# Side-chain changes in a minibinder against a bacteriocin immunity protein

Target, a bacteriocin immunity protein from Lactobacillales: MNDEIDLLNQITDLILDESINQTEREALIVAKLSLENNQYLPKIIADLKTDLTPLAMKNSLSKPLSPFYLQIISQEFADKYQGLGYGFGMNFGNH

Starting minibinder, 87 residues: SEAEELAEEIVERVEKKSPEIAYALRNLFFRGARFMKRMQADGEKVEDAIENFFKLFQQLLDQVPEDVDVDEELFEAFRDAFTKAFQ

This is the structural model for those sequences.
């Protein structure tokens, strides 16, 4: 019911955490503004994944951001805001 | 590709224990591989990124609440195939 509000609060808390780096803070600020402007939530999540994956691959995620990143790539967010989990864009199987 | 086939085998075994972690592994594989292909296109070396990818992949595997039927041979084959895909 208040899942977008919960996400917005979580992002706001992370933005204020002095231990995150500038790149993380900037990505979270963009996401926060997009949420506040009622942008399409699945796109906001996809953009966060796109912005944060380079940091994850370069071992540059701060401690508070690592669990957040793992949370947003989970099926819970994808199912809840994108509808279906199938067809996410990775076809491991030869369907 | 061999890397995709081995990743799917690991993911299928994880999915029996945790669909959420299996989805996360698929997501990590796809986005990580795409990012590394972009690095190569830009002339960047990917060896450190490959190592970090496998640290995250292992971190997700460690979150599965039960023992996953992924032995060292399967994981090493996946690592080798993934690394070869990027030279």
């Amino acid at each position: 019911m208040n899942d977008e509000i919960d996400l917005l609060n979580q992002i706001t808390d992370l933005i204020l955490d002095e231990s995150i780096n500038q790149t993380e803070r900037e990505a979270l600020i963009v996401a926060k503004l997009s949420l506040e402007n009622n942008q399409y939530l699945p796109k906001i999540i996809a953009d966060l994944k796109t912005d944060l994956t380079p940091l994850a691959m370069k071992n540059s995620l701060s401690k508070p951001l690592s669990p957040f990143y793992l949370q947003i790539i989970s099926q819970e967010f994808a199912d809840k805001y994108q509808g279906l989990g199938y067809g996410f864009g990775m076809n491991f199987g030869n369907h | 590709s061999e890397a995709e086939e081995l990743a799917e085998e690991i993911v299928e075994r994880v999915e029996k224990k945790s669909p959420e972690i299996a989805y996360a592994l698929r997501n990590l594989f796809f986005r990580g591989a795409r990012f590394m292909k972009r690095m190569q296109a830009d002339g960047e070396k990917v060896e450190d990124a490959i190592e970090n990818f496998f640290k995250l992949f292992q971190q997700l595997l460690d979150q599965v609440p039960e023992d996953v039927d992924v032995d060292e041979e399967l994981f090493e084959a996946f690592r080798d195939a993934f690394t070869k895909a990027f030279q």

The binder's second and third helices lay against a helical surface of the target that included Lys49, Thr50, Pro54, Met57, Lys58, Leu70 and Ile73. The first and second helices also met the target's C-terminal region around Phe92.

All structures and binding effects here were computed, and confirming them would take experiments. Each candidate was made from the running best and compared with it.

## The first helix and the central face of the second

The first candidate had leucine in place of Ala7, a first-helix residue with no lasting target contact. It was expected to be a much stronger binder and became the running best. Leu7 made no lasting contact either, so the contacts did not explain the gain; improved packing within the binder was one possibility.

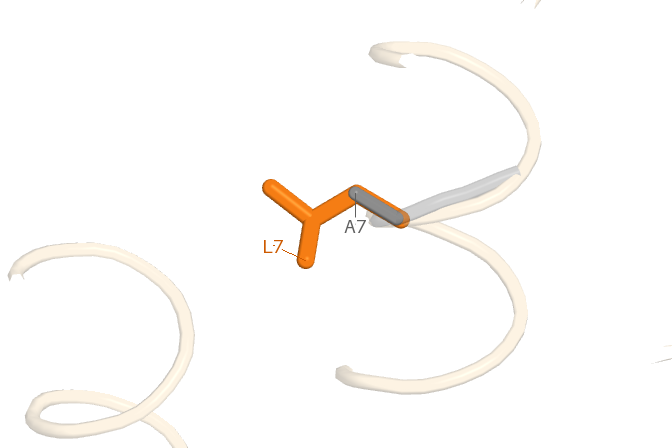
Leucine (orange) in place of Ala7 (gray), with no target residue, blue in other close-ups, near enough to be drawn. These views use one predicted model apiece and draw its polar contacts as dashes; the text goes by what most predictions agree on, which may be fewer bonds.

In the second helix, methionine replaced Arg26, which had no consistent partner, and threonine replaced Asn27, which touched target Ile73 and hydrogen-bonded to its backbone. A stronger binder was expected, and both changes were kept. Met26 reached target Phe92, while Thr27 lay against target Lys49 and Ile73 without the hydrogen bond. Together, the added nonpolar contacts may have outweighed that loss.

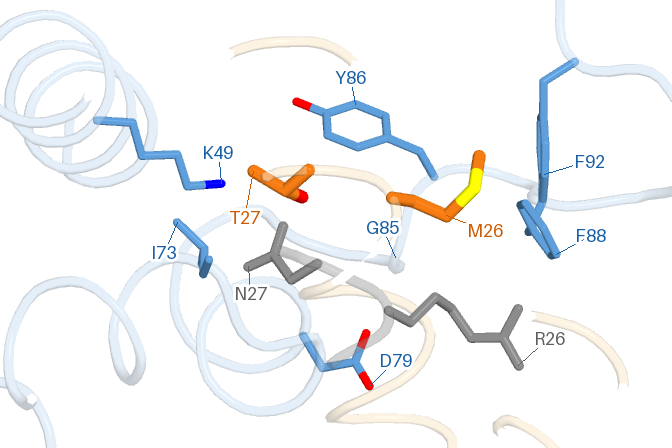
Methionine in place of Arg26 and threonine in place of Asn27, with target Lys49, Ile73 and Phe92.

The next candidate combined glycine in place of Glu4, away from the interface, with alanine in place of Arg31, which leaned on target Lys49 and hydrogen-bonded to target Thr50. It was expected to be a much weaker binder, and no reliable complex could be modelled. Alanine could not have supplied that hydrogen bond, but glycine may also have loosened the first helix.

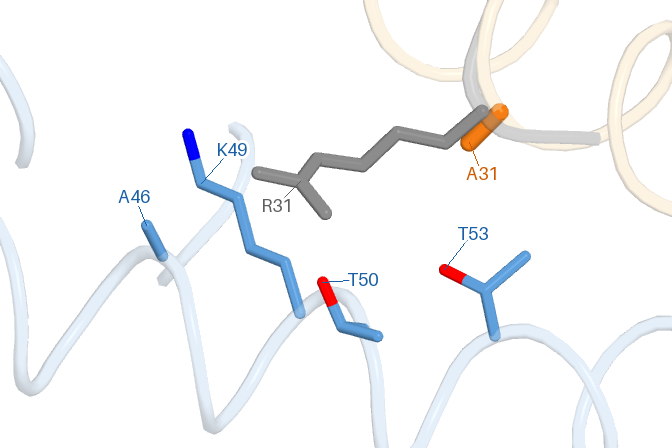
Alanine in place of Arg31, with target Lys49, Thr50 and Thr53.

Isoleucine was tried in place of Met36, which grazed target Met57, along with glycine in place of Gln58, which had no regular target contact. Predicted binding was about unchanged, and neither was adopted. Ile36 sat more fully against target Met57, without evident net benefit.

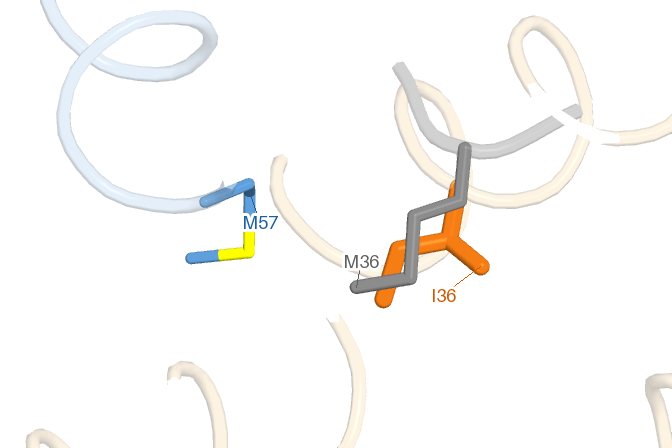
Isoleucine in place of Met36, with target Met57.

Another candidate carried tryptophan in place of both Pro19, which lay off the interface, and Arg31, the partner of target Lys49 and Thr50. A much weaker binder was expected. Trp19 reached target Gln75, and Trp31 touched both former partners but made no hydrogen bond. The added bulk apparently did not make up for that bond, although either change could have done the harm.

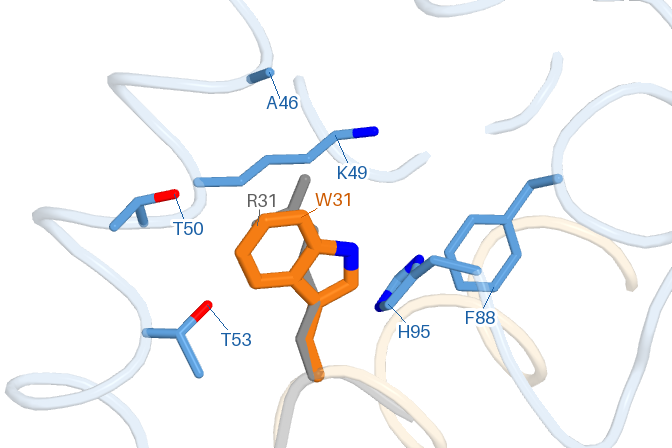
Tryptophan in place of Arg31, with target Lys49, Thr50 and His95.

Arginine was then placed alone at Phe30, whose ring rested on target His95. This candidate was expected to bind about as well as the running best and was not kept. Arg30 retained the contact, suggesting that the position did not need an aromatic ring.

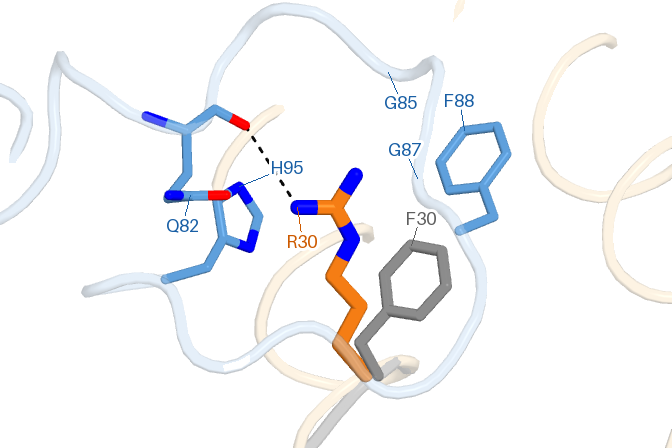
Arginine in place of Phe30, with target Phe88 and His95.

Glutamate in place of Tyr23, which brushed target Ile73 and Gln75, was paired with threonine in place of Arg31, which engaged target Lys49 and Thr50. The result was expected to be a much weaker binder. The binder moved on the target, with Glu23 against Gln75 and Thr31 only skimming target Thr53 and Tyr69. Threonine probably lacked arginine's reach, though the new charge at position 23 may have contributed.

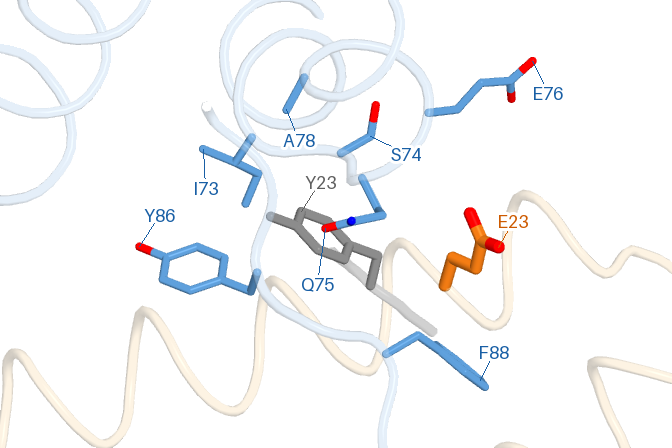
Glutamate in place of Tyr23, with target Ile73, Ser74 and Gln75.

## The target's helical surface, from Lys49 to Ser74

In the third helix, leucine replaced Asn52 and valine replaced Phe53. Both original residues touched target Met57; Asn52 also hydrogen-bonded to its backbone and contacted target Asn59. The candidate was expected to be a much weaker binder and yielded no dependable bound structure. Leucine's side chain cannot hydrogen-bond and valine is smaller than phenylalanine, so either could have disrupted the fit around Met57.

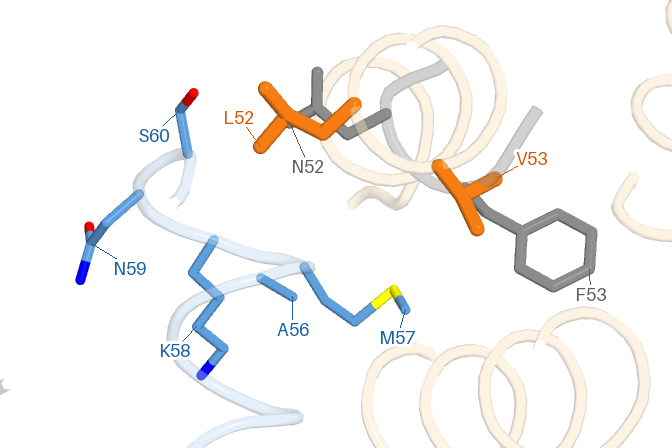
Leucine in place of Asn52 and valine in place of Phe53, with target Met57 and Asn59.

Next came glutamate in place of Phe30, beside target His95, and isoleucine in place of Leu60, against target Leu70. A weaker binder was expected. Glu30 only grazed target Met90, while Ile60 still met Leu70. The negative charge or isoleucine's different branching could have been responsible.

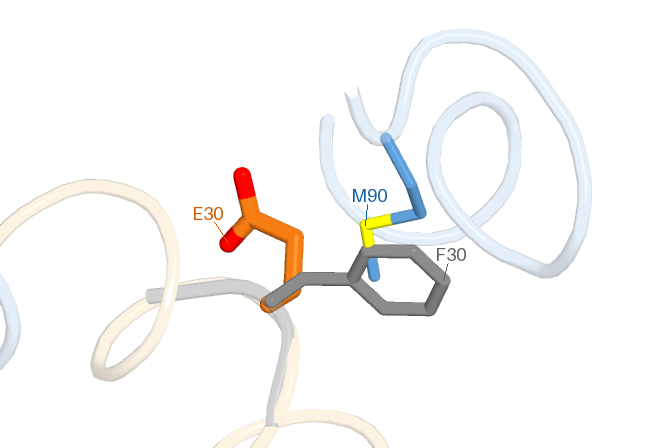
Glutamate in place of Phe30, with target Met90.

Leucine in place of Arg31, which contacted target Lys49 and Thr50, accompanied alanine in place of Gly32, which lightly touched target Thr53 and Met57. This design was expected to be a much weaker binder. It settled in a different position, with Ala32 against Met57 and Leu31 against Lys49 but not bonded to Thr50. Both the missing bond and crowding by the new methyl group were plausible causes.

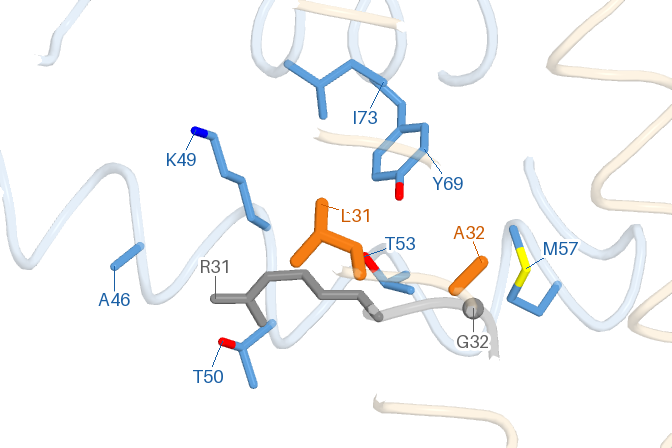
Leucine in place of Arg31 and alanine in place of Gly32, with target Lys49, Thr50 and Met57.

A single change put threonine in place of Ala24, which nestled against target Ile73 and Ser74. The expectation was a much weaker binder. Thr24 kept those neighbours, but the binder was displaced and Arg31 lost its hydrogen bond to target Thr50. The larger, branched side chain probably did not fit the original arrangement.

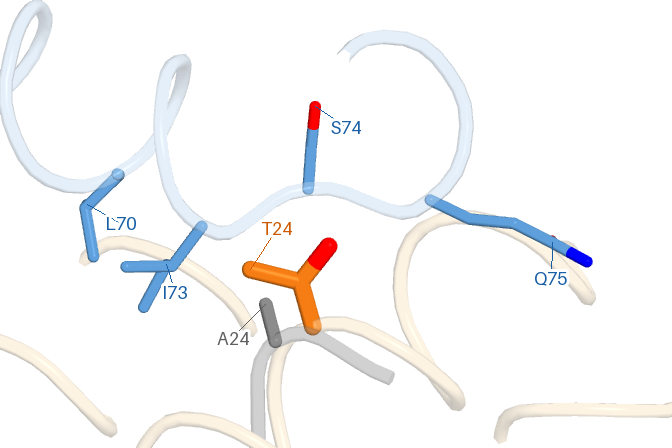
Threonine in place of Ala24, with target Ile73 and Ser74.

Glutamate replaced Phe35, which covered target Pro54, Met57 and Lys58, while lysine replaced Asn52, the hydrogen-bond partner of the Met57 backbone. This candidate was expected to be a weaker binder. Glu35 kept only Pro54 and Met57, and Lys52 lay along target Lys58, Asn59 and Ser60 without the bond. Reduced nonpolar cover, the lost bond or both likely accounted for the decline.

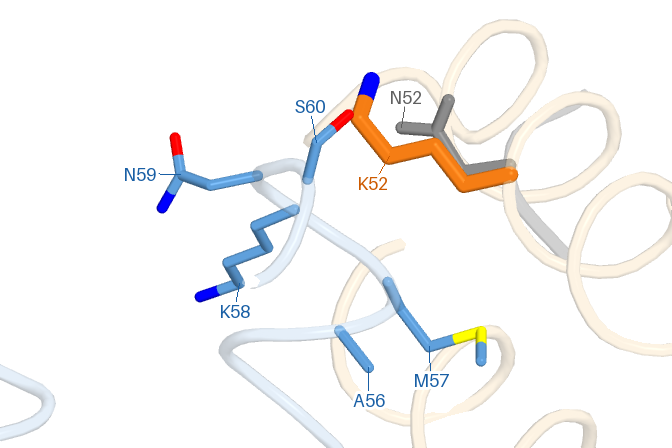
Lysine in place of Asn52, with target Met57, Lys58, Asn59 and Ser60.

## The second helix between target His95 and Met57

Glycine in place of Phe30 and aspartate in place of Arg34 altered two residues that touched target His95, the latter only faintly. Binding was expected to be little different, and the running best stood. Neither new residue held a target contact, which suggested that the old contacts were dispensable.

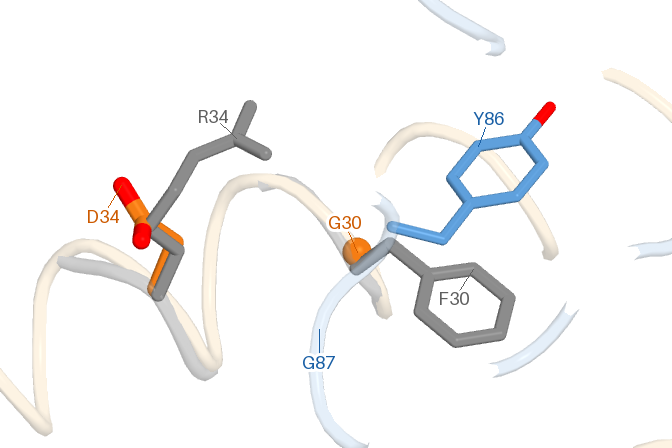
Glycine in place of Phe30 and aspartate in place of Arg34, with target Tyr86 and Gly87.

Methionine was tried alone in place of Phe35, the ring over target Pro54, Met57 and Lys58. A much weaker binder was expected. Met35 touched the same residues, so the identity of its partners did not explain the drop. A flat, rigid ring probably fitted this surface better than a flexible chain.

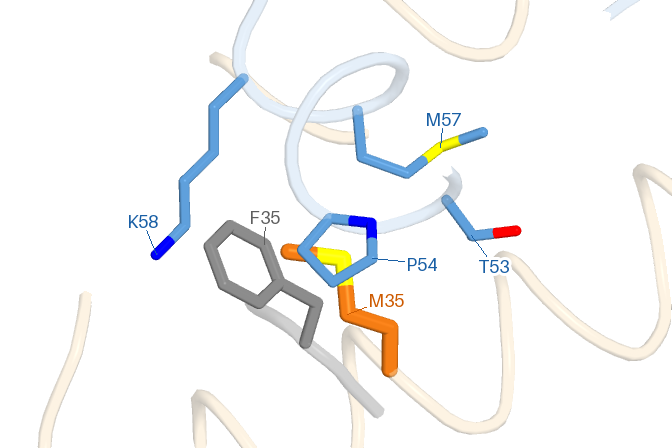
Methionine in place of Phe35, with target Pro54, Met57 and Lys58.

Aspartate replaced both Ser18, a loop residue off the interface, and Arg34, at the fringe of target His95. The candidate was expected to be a comparable binder and was not carried forward. Neither aspartate engaged the target, consistent with peripheral positions that tolerated charge.

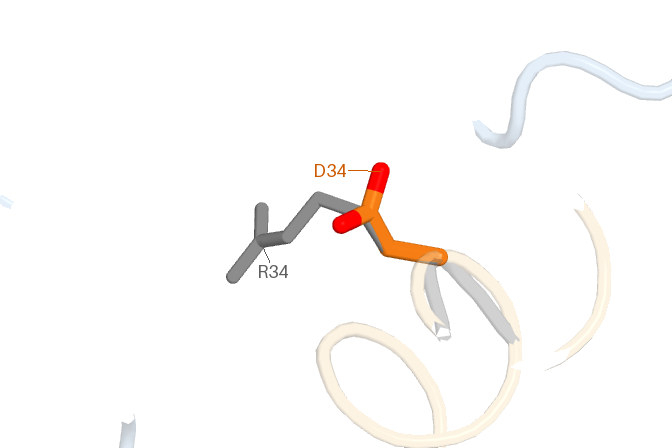
Aspartate in place of Arg34, with no target residue near enough to be drawn.

Glycine in place of Ala24, against target Ile73 and Ser74, was combined with valine in place of Phe30, against target His95. This candidate was expected to be a stronger binder and became the running best. Gly24 only brushed its neighbours, Val30 met target Phe92, and binder Thr27 gained hydrogen bonds to the Ile73 backbone and His95. The smaller side chains may have let the helix seat better, but neither could be credited alone.

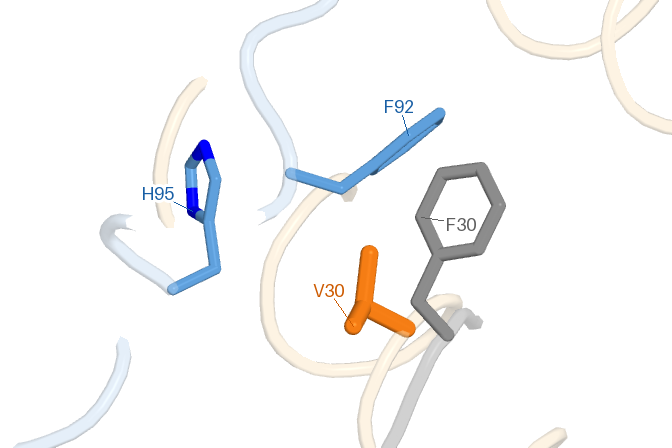
Valine in place of Phe30, with target Phe92 and His95.

## The interface as a whole

The best design carried Leu7, Gly24, Met26, Thr27 and Val30 and was expected to be a much stronger binder than the starting design.

Final sequence: SEAEELLEEIVERVEKKSPEIAYGLMTLFVRGARFMKRMQADGEKVEDAIENFFKLFQQLLDQVPEDVDVDEELFEAFRDAFTKAFQ

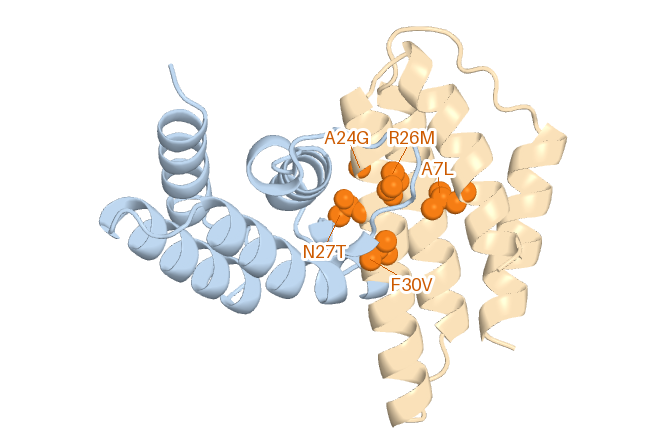
The final complex, with the target pale blue, the binder pale orange and the changed side chains as orange spheres.

The predictions favored a binder that surrounded target Met57, using an aromatic ring at position 35 and, on evidence from paired changes, a hydrogen-bonding Asn52 and a bulky Phe53. They also favored the long, polar Arg31 across target Lys49 and Thr50. Every candidate lacking it fared much worse, although each carried a second change.

Near target Ile73 and the C-terminal region, the preferred combination was a very small residue at position 24, glycine or alanine, with Met26 and Thr27. Leu7 helped from outside the interface. Binder positions 30 and 34 were more permissive, though glutamate at 30 remained suspect. The changes the predictions argued against were added bulk at 24, loss of the ring at 35, and replacements that gave up the hydrogen bonds at 31 and 52.